The target is DNA-directed RNA polymerase subunit G from Fervidicoccus.

Target sequence: MTMTSLKFENLEISKISPSIIPSVFESIARSPAGLEVTFEFHAKMQLSYKEGEKLSLSISSQRLEPSGPSSLCGKATLYSIKQKEGKLIYLFSAGGLILRLSSPSQLEGLEVSTDYYFCIDMV

Starting binder sequence: GGGGGAGDPFYNRNFKRSPENQLLANVVMLVEDDDVLDEVKKDVAKLLKEKDPKKREKILKKIAKKLKLSPKEAKKFIKENMKLLDEIEKERQ

Predicted starting complex, target first:
């Protein structure tokens, strides 16, 4: 049984915008190490992320606990890993909402067609 | 919470599964290429606003072609998602 625990710190939100899908918003955050995280969230979740705010992202084979009231935690399926222009693109889906990681290097312990818990926490 | 209720993908948010979200999930998880994802989402957004069954079927056929589904897969895809669109329309009533 593979146990996975990844944490990505210092993700700064650079953009928040409405998605083409009604009531869905898209947040783009980047780390100094070159990781780009794009995550969708729904208006009903009552989240109020702002540009310039710092996030952390945790991905684990075990259930994660939110660190605070602004956390977004869920269970997502990693359904695609593709190399593109020197980066690895990981696509996760949680109920049709996308969590996308664009990484300059391979992330260890992630397998396609596997469910992972994740939390996005404000720091 | 039971297994069905525990099926909500976001466990610390008040967000419930809906036919709209199920339709989006059915389509999004078939798009393995990030380059195609935005184009398919545009079709889904158009589909969710469309009320005419004939136009809905035409949009689903367009999506199935973009997903490169076989004729057999496309027929099943269209049939299943037309049922979800009927559920969405009933809930709007």
């Amino acid at each position: 049984m593979t146990m996975t625990s990844l944490k990505f710190e210092n993700l700064e939100i650079s953009k928040i915008s409405p998605s083409i899908i009604p009531s869905v918003f898209e947040s783009i955050a980047r780390s100094p190490a070159g990781l780009e995280v794009t995550f969708e969230f729904h208006a009903k979740m009552q989240l109020s992320y702002k540009e310039g705010e710092k996030l952390s992202l945790s991905i684990s084979s075990q259930r994660l606990e939110p660190s605070g009231p602004s956390s977004l935690c869920g269970k997502a399926t990693l359904y695609s890993i593709k190399q593109k222009e020197g980066k690895l693109i990981y696509l996760f889906s949680a109920g049709g909402l996308i969590l996308r990681l664009s990484s300059p290097s391979q992330l260890e312990g992630l397998e396609v067609s596997t469910d992972y818990y994740f939390c996005i926490d404000m720091v | 919470g039971g297994g069905g209720g525990a099926g909500d993908p976001f466990y610390n948010r008040n967000f419930k599964r809906s036919p709209e979200n199920q339709l989006l999930a059915n389509v999004v998880m078939l798009v393995e290429d990030d380059d195609v994802l935005d184009e398919v989402k545009k079709d889904v957004a158009k589909l969710l606003k469309e009320k005419d069954p004939k136009k809905r079927e035409k949009i689903l056929k367009k999506i199935a072609k973009k997903l490169k589904l076989s004729p057999k897969e496309a027929k099943k895809f269209i049939k299943e998602n037309m049922k979800l669109l009927d559920e969405i329309e009933k809930e709007r009533q």

Every structure and outcome here is a model's prediction, and none has been tested by experiment.

## Round 1: R13->H/L37->F

Should we worry that the binder edits R13->H/L37->F might wreck binding?

Result: Yes, binding is predicted to worsen sharply. In the starting design, our current lead, the loop residue R13 hydrogen-bonds to the target's backbone at M45, P69 and S71 and lies against M45 and L47. The binder's L37, in helix 2, rests on target I98. With the shorter histidine and bulkier phenylalanine, the binder cannot be placed reliably, and we cannot tell which edit is responsible.

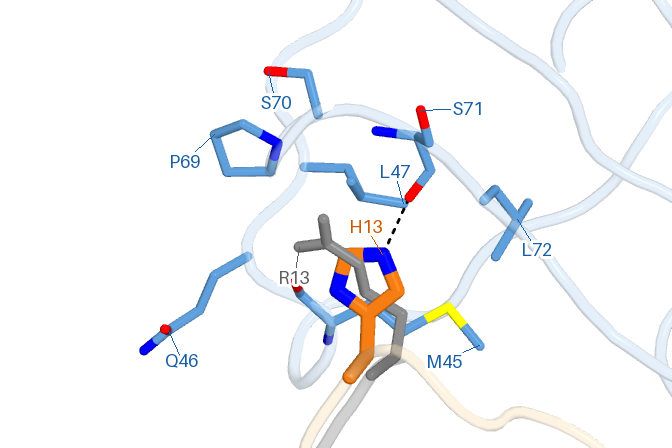
R13->H near target M45, L47, P69 and S71, with the old side chain gray, the new one orange and target residues blue. The close-ups each come from a single predicted structure, whose polar contacts are dashed; the text follows the consensus of the predictions, so the two can differ.

## Round 2: D34->R/K41->E

What does D34->R/K41->E do to binding?

Result: It greatly weakens predicted binding. Both residues sit in the binder's helix 2, where D34 forms a salt bridge with target R100 and K41 forms one with target E40. Reversing the charges would bring like charges together at each site, which may explain why no dependable complex emerges.

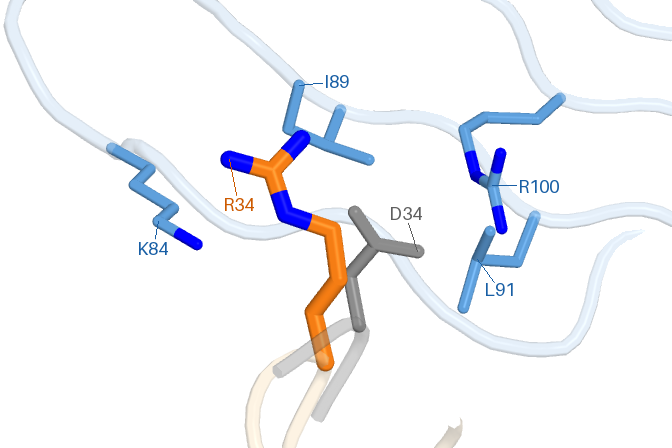
D34->R, overlaid on the earlier pose, near target K84, I89 and R100.

## Round 3: Y11->Q/N21->H

True or false: Y11->Q/N21->H would cost the binder some of its binding.

Result: True, much of the predicted binding is lost. The binder's loop residue Y11 nestles against target R63, C73, G74 and Y117 and hydrogen-bonds to the backbone of L64 and C73. Binder N21, in helix 1, only grazes target G95. The variant has no trustworthy placement. Losing the broad aromatic ring is the likelier cause, though the edits are not tested separately.

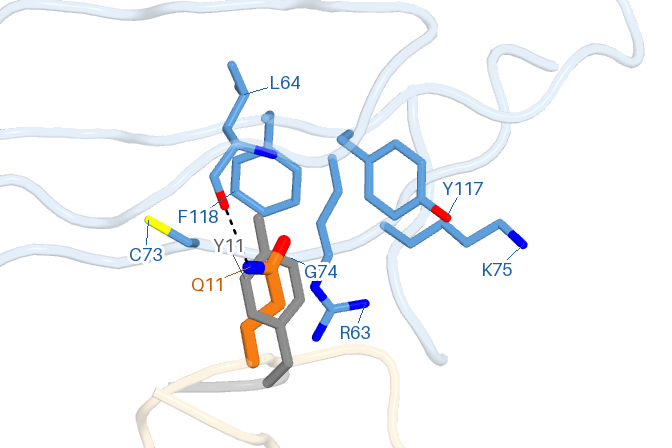
Y11->Q among target R63, L64, C73, G74 and Y117.

## Round 4: R13->K/N21->Q

Is there reason to fear that R13->K/N21->Q might spoil binding?

Result: Yes, binding is expected to worsen. The binder's K13 keeps the positive charge and still lies against target M45 and L47. Its amine lacks arginine's spread of donors, and it bonds to the target's backbone only at P69. Binder Q21 skims target G95, G96 and L97, and binder E32 gains a salt bridge with target K82. Either edit could account for the decline.

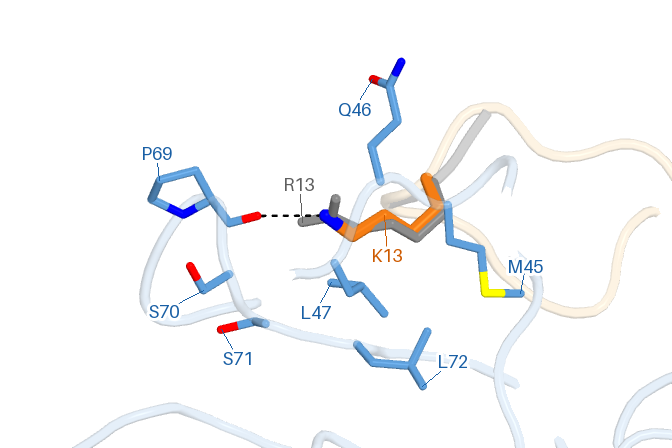
R13->K near target M45, L47, P69 and S71.

## Round 5: D34->W

What happens to binding with D34->W?

Result: It weakens in the prediction. The binder's tryptophan lies against target K84, I89 and R100, but cannot form aspartate's salt bridge with R100. Binder M29 also loses touch with target T77 and S93. This single edit suggests that the basic patch is better served by a negative charge than by bulk.

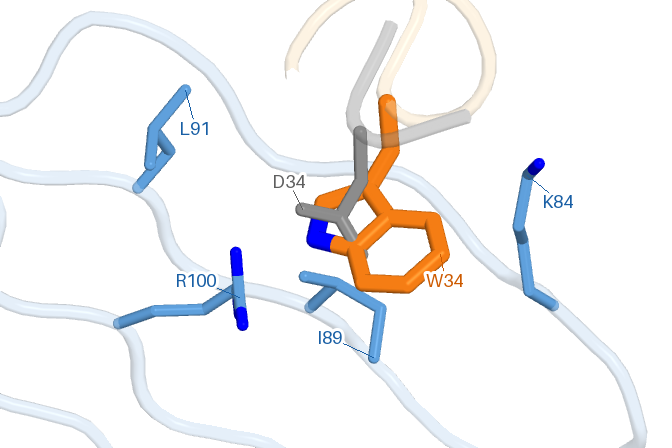
D34->W beside target K84, I89 and R100.

## Round 6: F10->K

True or false: F10->K would sacrifice some binding.

Result: True, and the predicted loss is large. The binder's loop residue F10 sits in a hydrophobic pocket formed by target M45, L72, A94, L97 and F118. With lysine there, the model finds no convincing complex. Removing the ring and putting a charge in such oily surroundings is probably too costly.

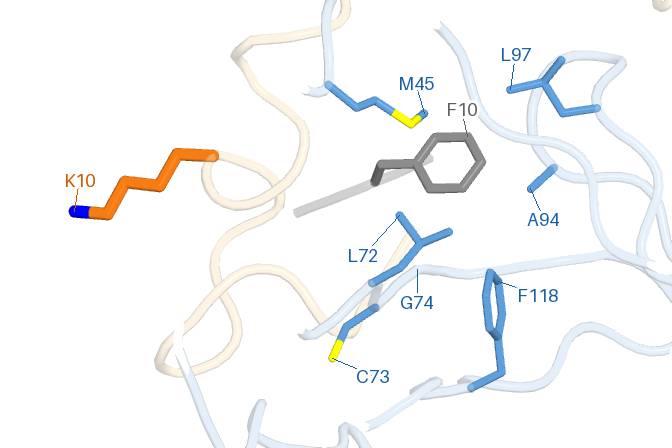
F10->K, overlaid on the earlier pose, among target M45, L72, A94, L97 and F118.

## Round 7: V28->A/L37->F

Should we be concerned about what V28->A/L37->F might do to binding?

Result: Yes, predicted binding falls steeply. In the current lead, V28 of helix 1 and L37 of helix 2 both press against target I98. The binder's F37 keeps that contact, but the small A28 loses it and merely brushes target L91. Binder L24 also leaves target I21, and binder M29 leaves target T77 and S93. Shrinking one side chain while enlarging the other may unsettle how the helices sit.

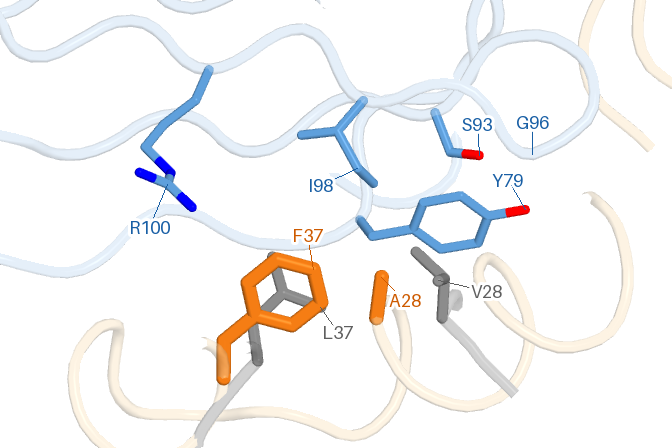
V28->A/L37->F near target Y79, G96 and I98.

## Round 8: N21->L/K41->N

How does N21->L/K41->N affect binding?

Result: It is predicted to weaken binding severely, and the binder's position becomes uncertain. Binder N21 has only a faint contact with target G95, while binder K41 pairs with target E40, a salt bridge that neutral asparagine cannot make. Both variants that change K41 fare badly, which hints that its charge matters, but each carries a second edit.

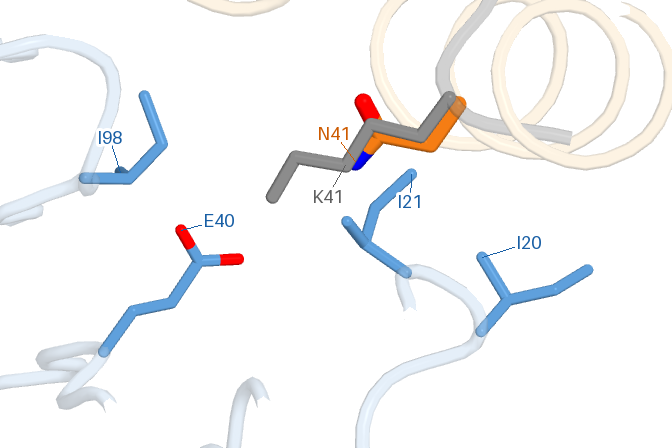
K41->N near target I20, I21 and E40.

## Round 9: M29->R/E32->L

True or false: M29->R/E32->L would give up some binding.

Result: True, predicted binding drops. The binder's M29, in helix 1, spreads across target T77, Y79 and S93, whereas arginine keeps only Y79. In the following loop, binder E32 uses its backbone to hydrogen-bond to target S80, which leucine scarcely reaches. Either loss could contribute.

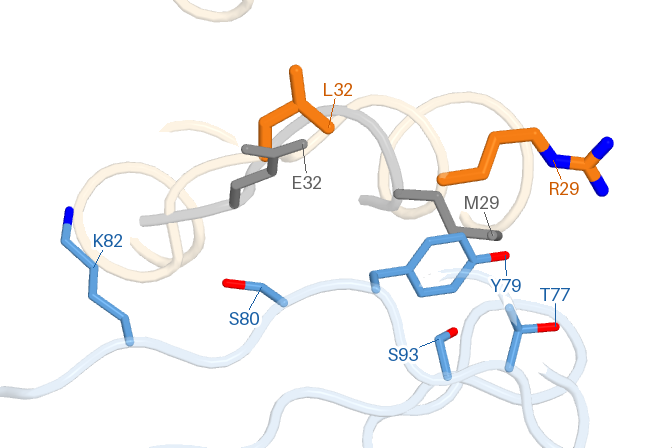
M29->R/E32->L near target T77, Y79, S80 and S93.

## Round 10: D34->E/E91->A

Should we worry that D34->E/E91->A might wreck binding?

Result: No, it should enhance binding, according to the model. The binder's E34 keeps the negative charge and reaches farther, adding a salt bridge with target K84 to the one with R100. Binder position 91, in helix 4, has no lasting contact with the target before or after. The longer acid is therefore the likelier source of the gain, though it is not isolated. This variant becomes the current lead.

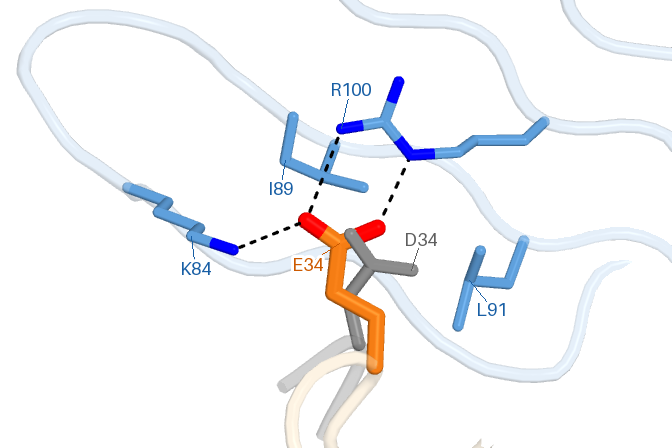
D34->E beside target K84 and R100.

## Round 11: P9->S/E34->R

What does P9->S/E34->R do to binding?

Result: It weakens predicted binding drastically, leaving no reliable pose. The binder's P9 rests against target A94 and G95 and makes a backbone hydrogen bond with K75. Serine may loosen this loop, while arginine at binder position 34 would face the positive charges of target K84 and R100. Both are plausible causes.

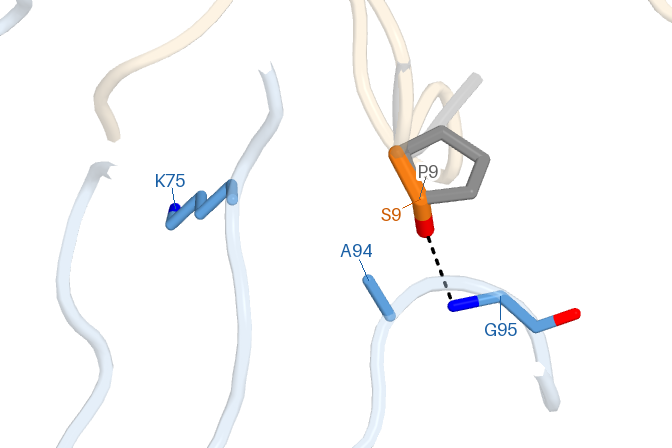
P9->S near target K75, A94 and G95.

## Round 12: E32->V

True or false: E32->V would cost some binding.

Result: True, the model expects weaker binding. The binder's V32 preserves the backbone hydrogen bond to target S80 but no longer fits closely against that residue, and binder R13 loses contact with target L72. A short, branched, nonpolar side chain may be a poorer match than glutamate for this polar edge near target K82.

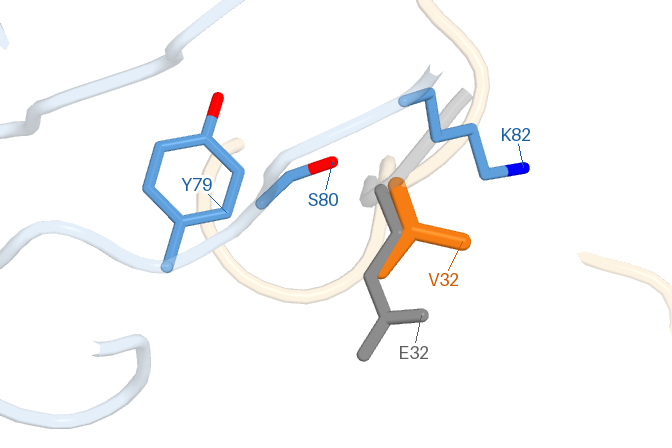
E32->V near target Y79, S80 and K82.

## Round 13: R13->Y/E34->R

Might R13->Y/E34->R put binding in danger?

Result: Yes, binding is predicted to suffer badly, and no credible complex forms. Tyrosine replaces the binder arginine that bonds to the target's backbone at M45, P69 and S71, and the bridges from binder E34 to target K84 and R100 are given up. Every variant with R34 has fared this poorly, so charge repulsion is a suspect, and we learn little about tyrosine itself.

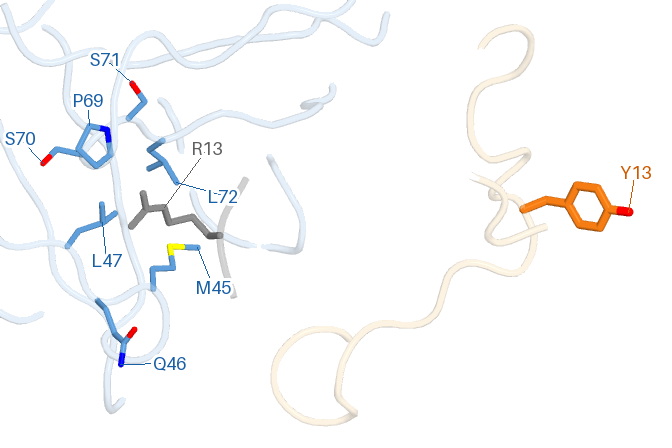
R13->Y, overlaid on the earlier pose, near target M45, L47, P69 and S71.

## Round 14: A25->D

What effect does A25->D have on binding?

Result: It greatly strengthens predicted binding. The binder's A25, in helix 1, simply rests against target G95. Aspartate keeps that contact, extends it to G96, and hydrogen-bonds to target S93 and the backbone of G96. Glycines leave their backbone accessible, which probably suits a short hydrogen-bond acceptor. The edit is carried into the current lead.

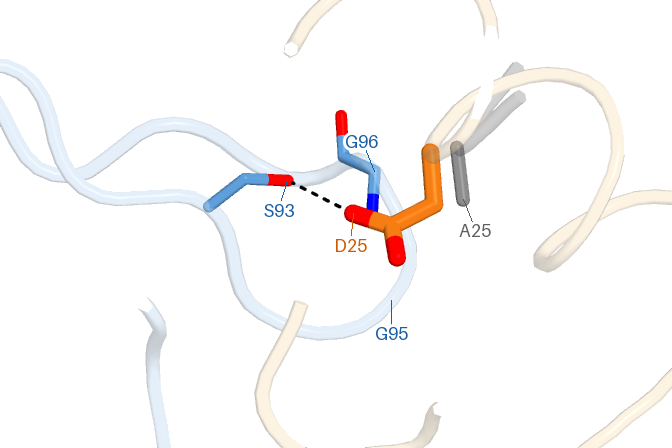
A25->D beside target S93, G95 and G96.

## Round 15: R17->M

True or false: R17->M would take away some binding.

Result: False; predicted binding is retained at about the same level. The binder's loop residue R17 has no persistent partner on the target. Methionine settles against target G95, and binder R13 gains a hydrogen bond to the backbone of target Q46. These additions bring no clear benefit, and the current lead keeps R17.

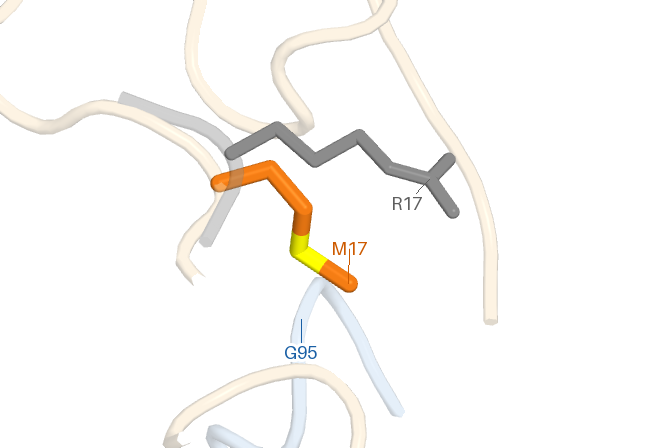
R17->M beside target G95.

## Round 16: A45->N

Should we fear for binding with A45->N?

Result: No, it seems to leave predicted binding alone. The binder's A45, in helix 2, lightly brushes target I20, I21 and P22. Asparagine adds a hydrogen bond to the backbone of I20, but binder V44 loses contact with target I21 and binder G2 loses its bond to target T77. The changes may cancel, and the edit is not kept.

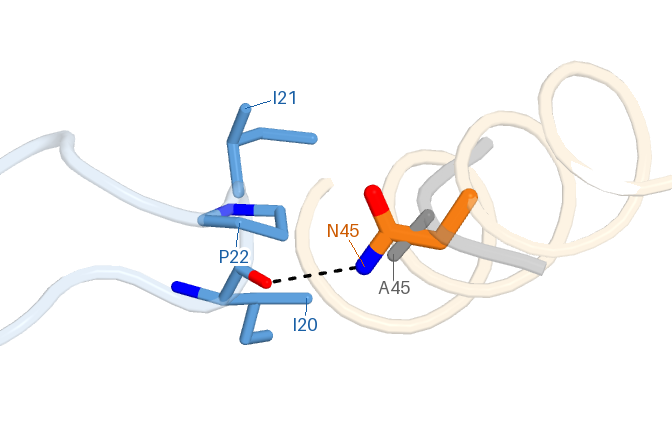
A45->N near target I20, I21 and P22.

## Round 17: R17->M/V31->A

What does R17->M/V31->A do to binding?

Result: It strengthens binding in the prediction. The binder's M17 again lies against target G95. Since that edit alone changes little, V31->A appears to make the difference, at least alongside methionine. Yet this binder loop position only grazes target Y79 and L91 with either side chain, so its own contacts do not explain the gain. Elsewhere some contacts fade, while binder L37 and A45 regain their hold on target I98 and I20, respectively. Both edits join the current lead.

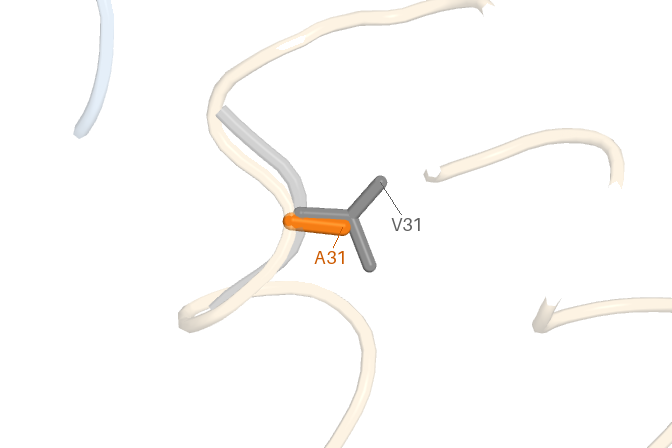
V31->A, with no target residue close enough to be drawn.

## Round 18: R13->E

True or false: R13->E would cost the binder some of its binding.

Result: False; predicted binding stays about the same. The binder's R13 bonds to the target's backbone at M45, Q46, P69 and S71, whereas glutamate makes no stable contact. Binder N12 picks up a hydrogen bond to the backbone of target M45 and may partly compensate. Arginine thus looks dispensable in this design, which cautions against blaming earlier losses on position 13 alone. The current lead keeps R13.

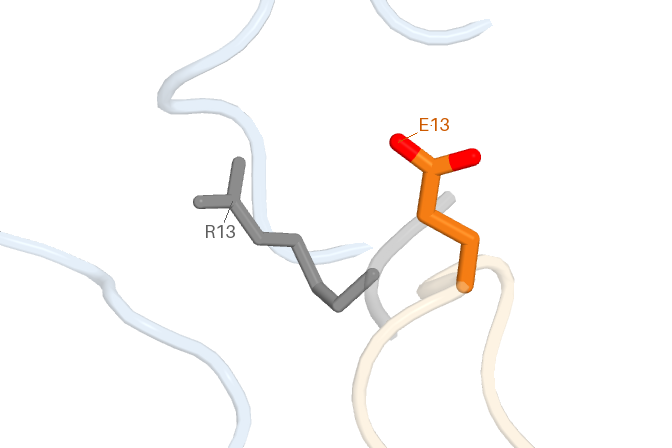
R13->E, with the old binder overlaid on the new pose and no target residue close enough to be drawn.

## The best design

The design from round 17 is the best overall. It carries R17->M/A25->D/V31->A/D34->E/E91->A, has a confidently modelled interface, and is predicted to bind far better than the start.

Final binder sequence: GGGGGAGDPFYNRNFKMSPENQLLDNVVMLAEDEDVLDEVKKDVAKLLKEKDPKKREKILKKIAKKLKLSPKEAKKFIKENMKLLDEIEKARQ

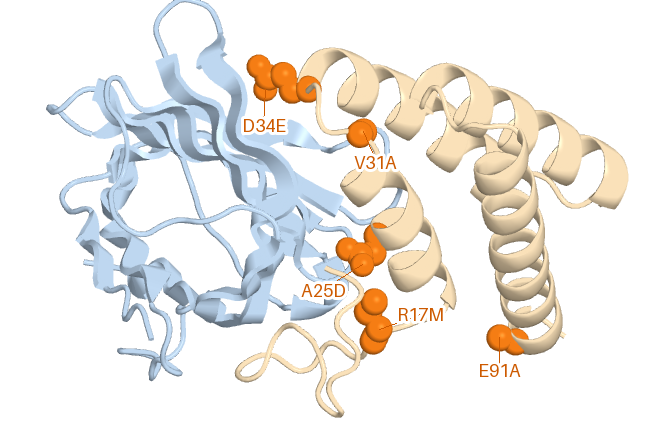
The whole final complex, with the target pale blue, the binder pale orange and side chains that differ from the start as orange spheres.

## What this target wants

The predictions favor a binder loop with a hydrophobic ring at position 10, filling the pocket of target M45, L72, A94, L97 and F118. They also support keeping P9 and Y11, though these are changed only in pairs. Binder R13 makes extensive contacts but can be replaced in the final design.

Short or acidic side chains supply the predicted gains. Aspartate at binder position 25 bonds to target S93 and G96, glutamate at 34 spans target K84 and R100, and alanine at 31 helps in the company of M17. The models also favor keeping binder E32 by target S80 and K82, and, more tentatively, K41 opposite target E40, V28 and L37 against target I98, and M29 across target T77, Y79 and S93.

The predictions argue against lysine at binder position 10, valine at 32, and tryptophan or, probably, arginine at 34. An added contact is no guarantee of progress, since M17 alone and N45 each make one and leave predicted binding about where it was.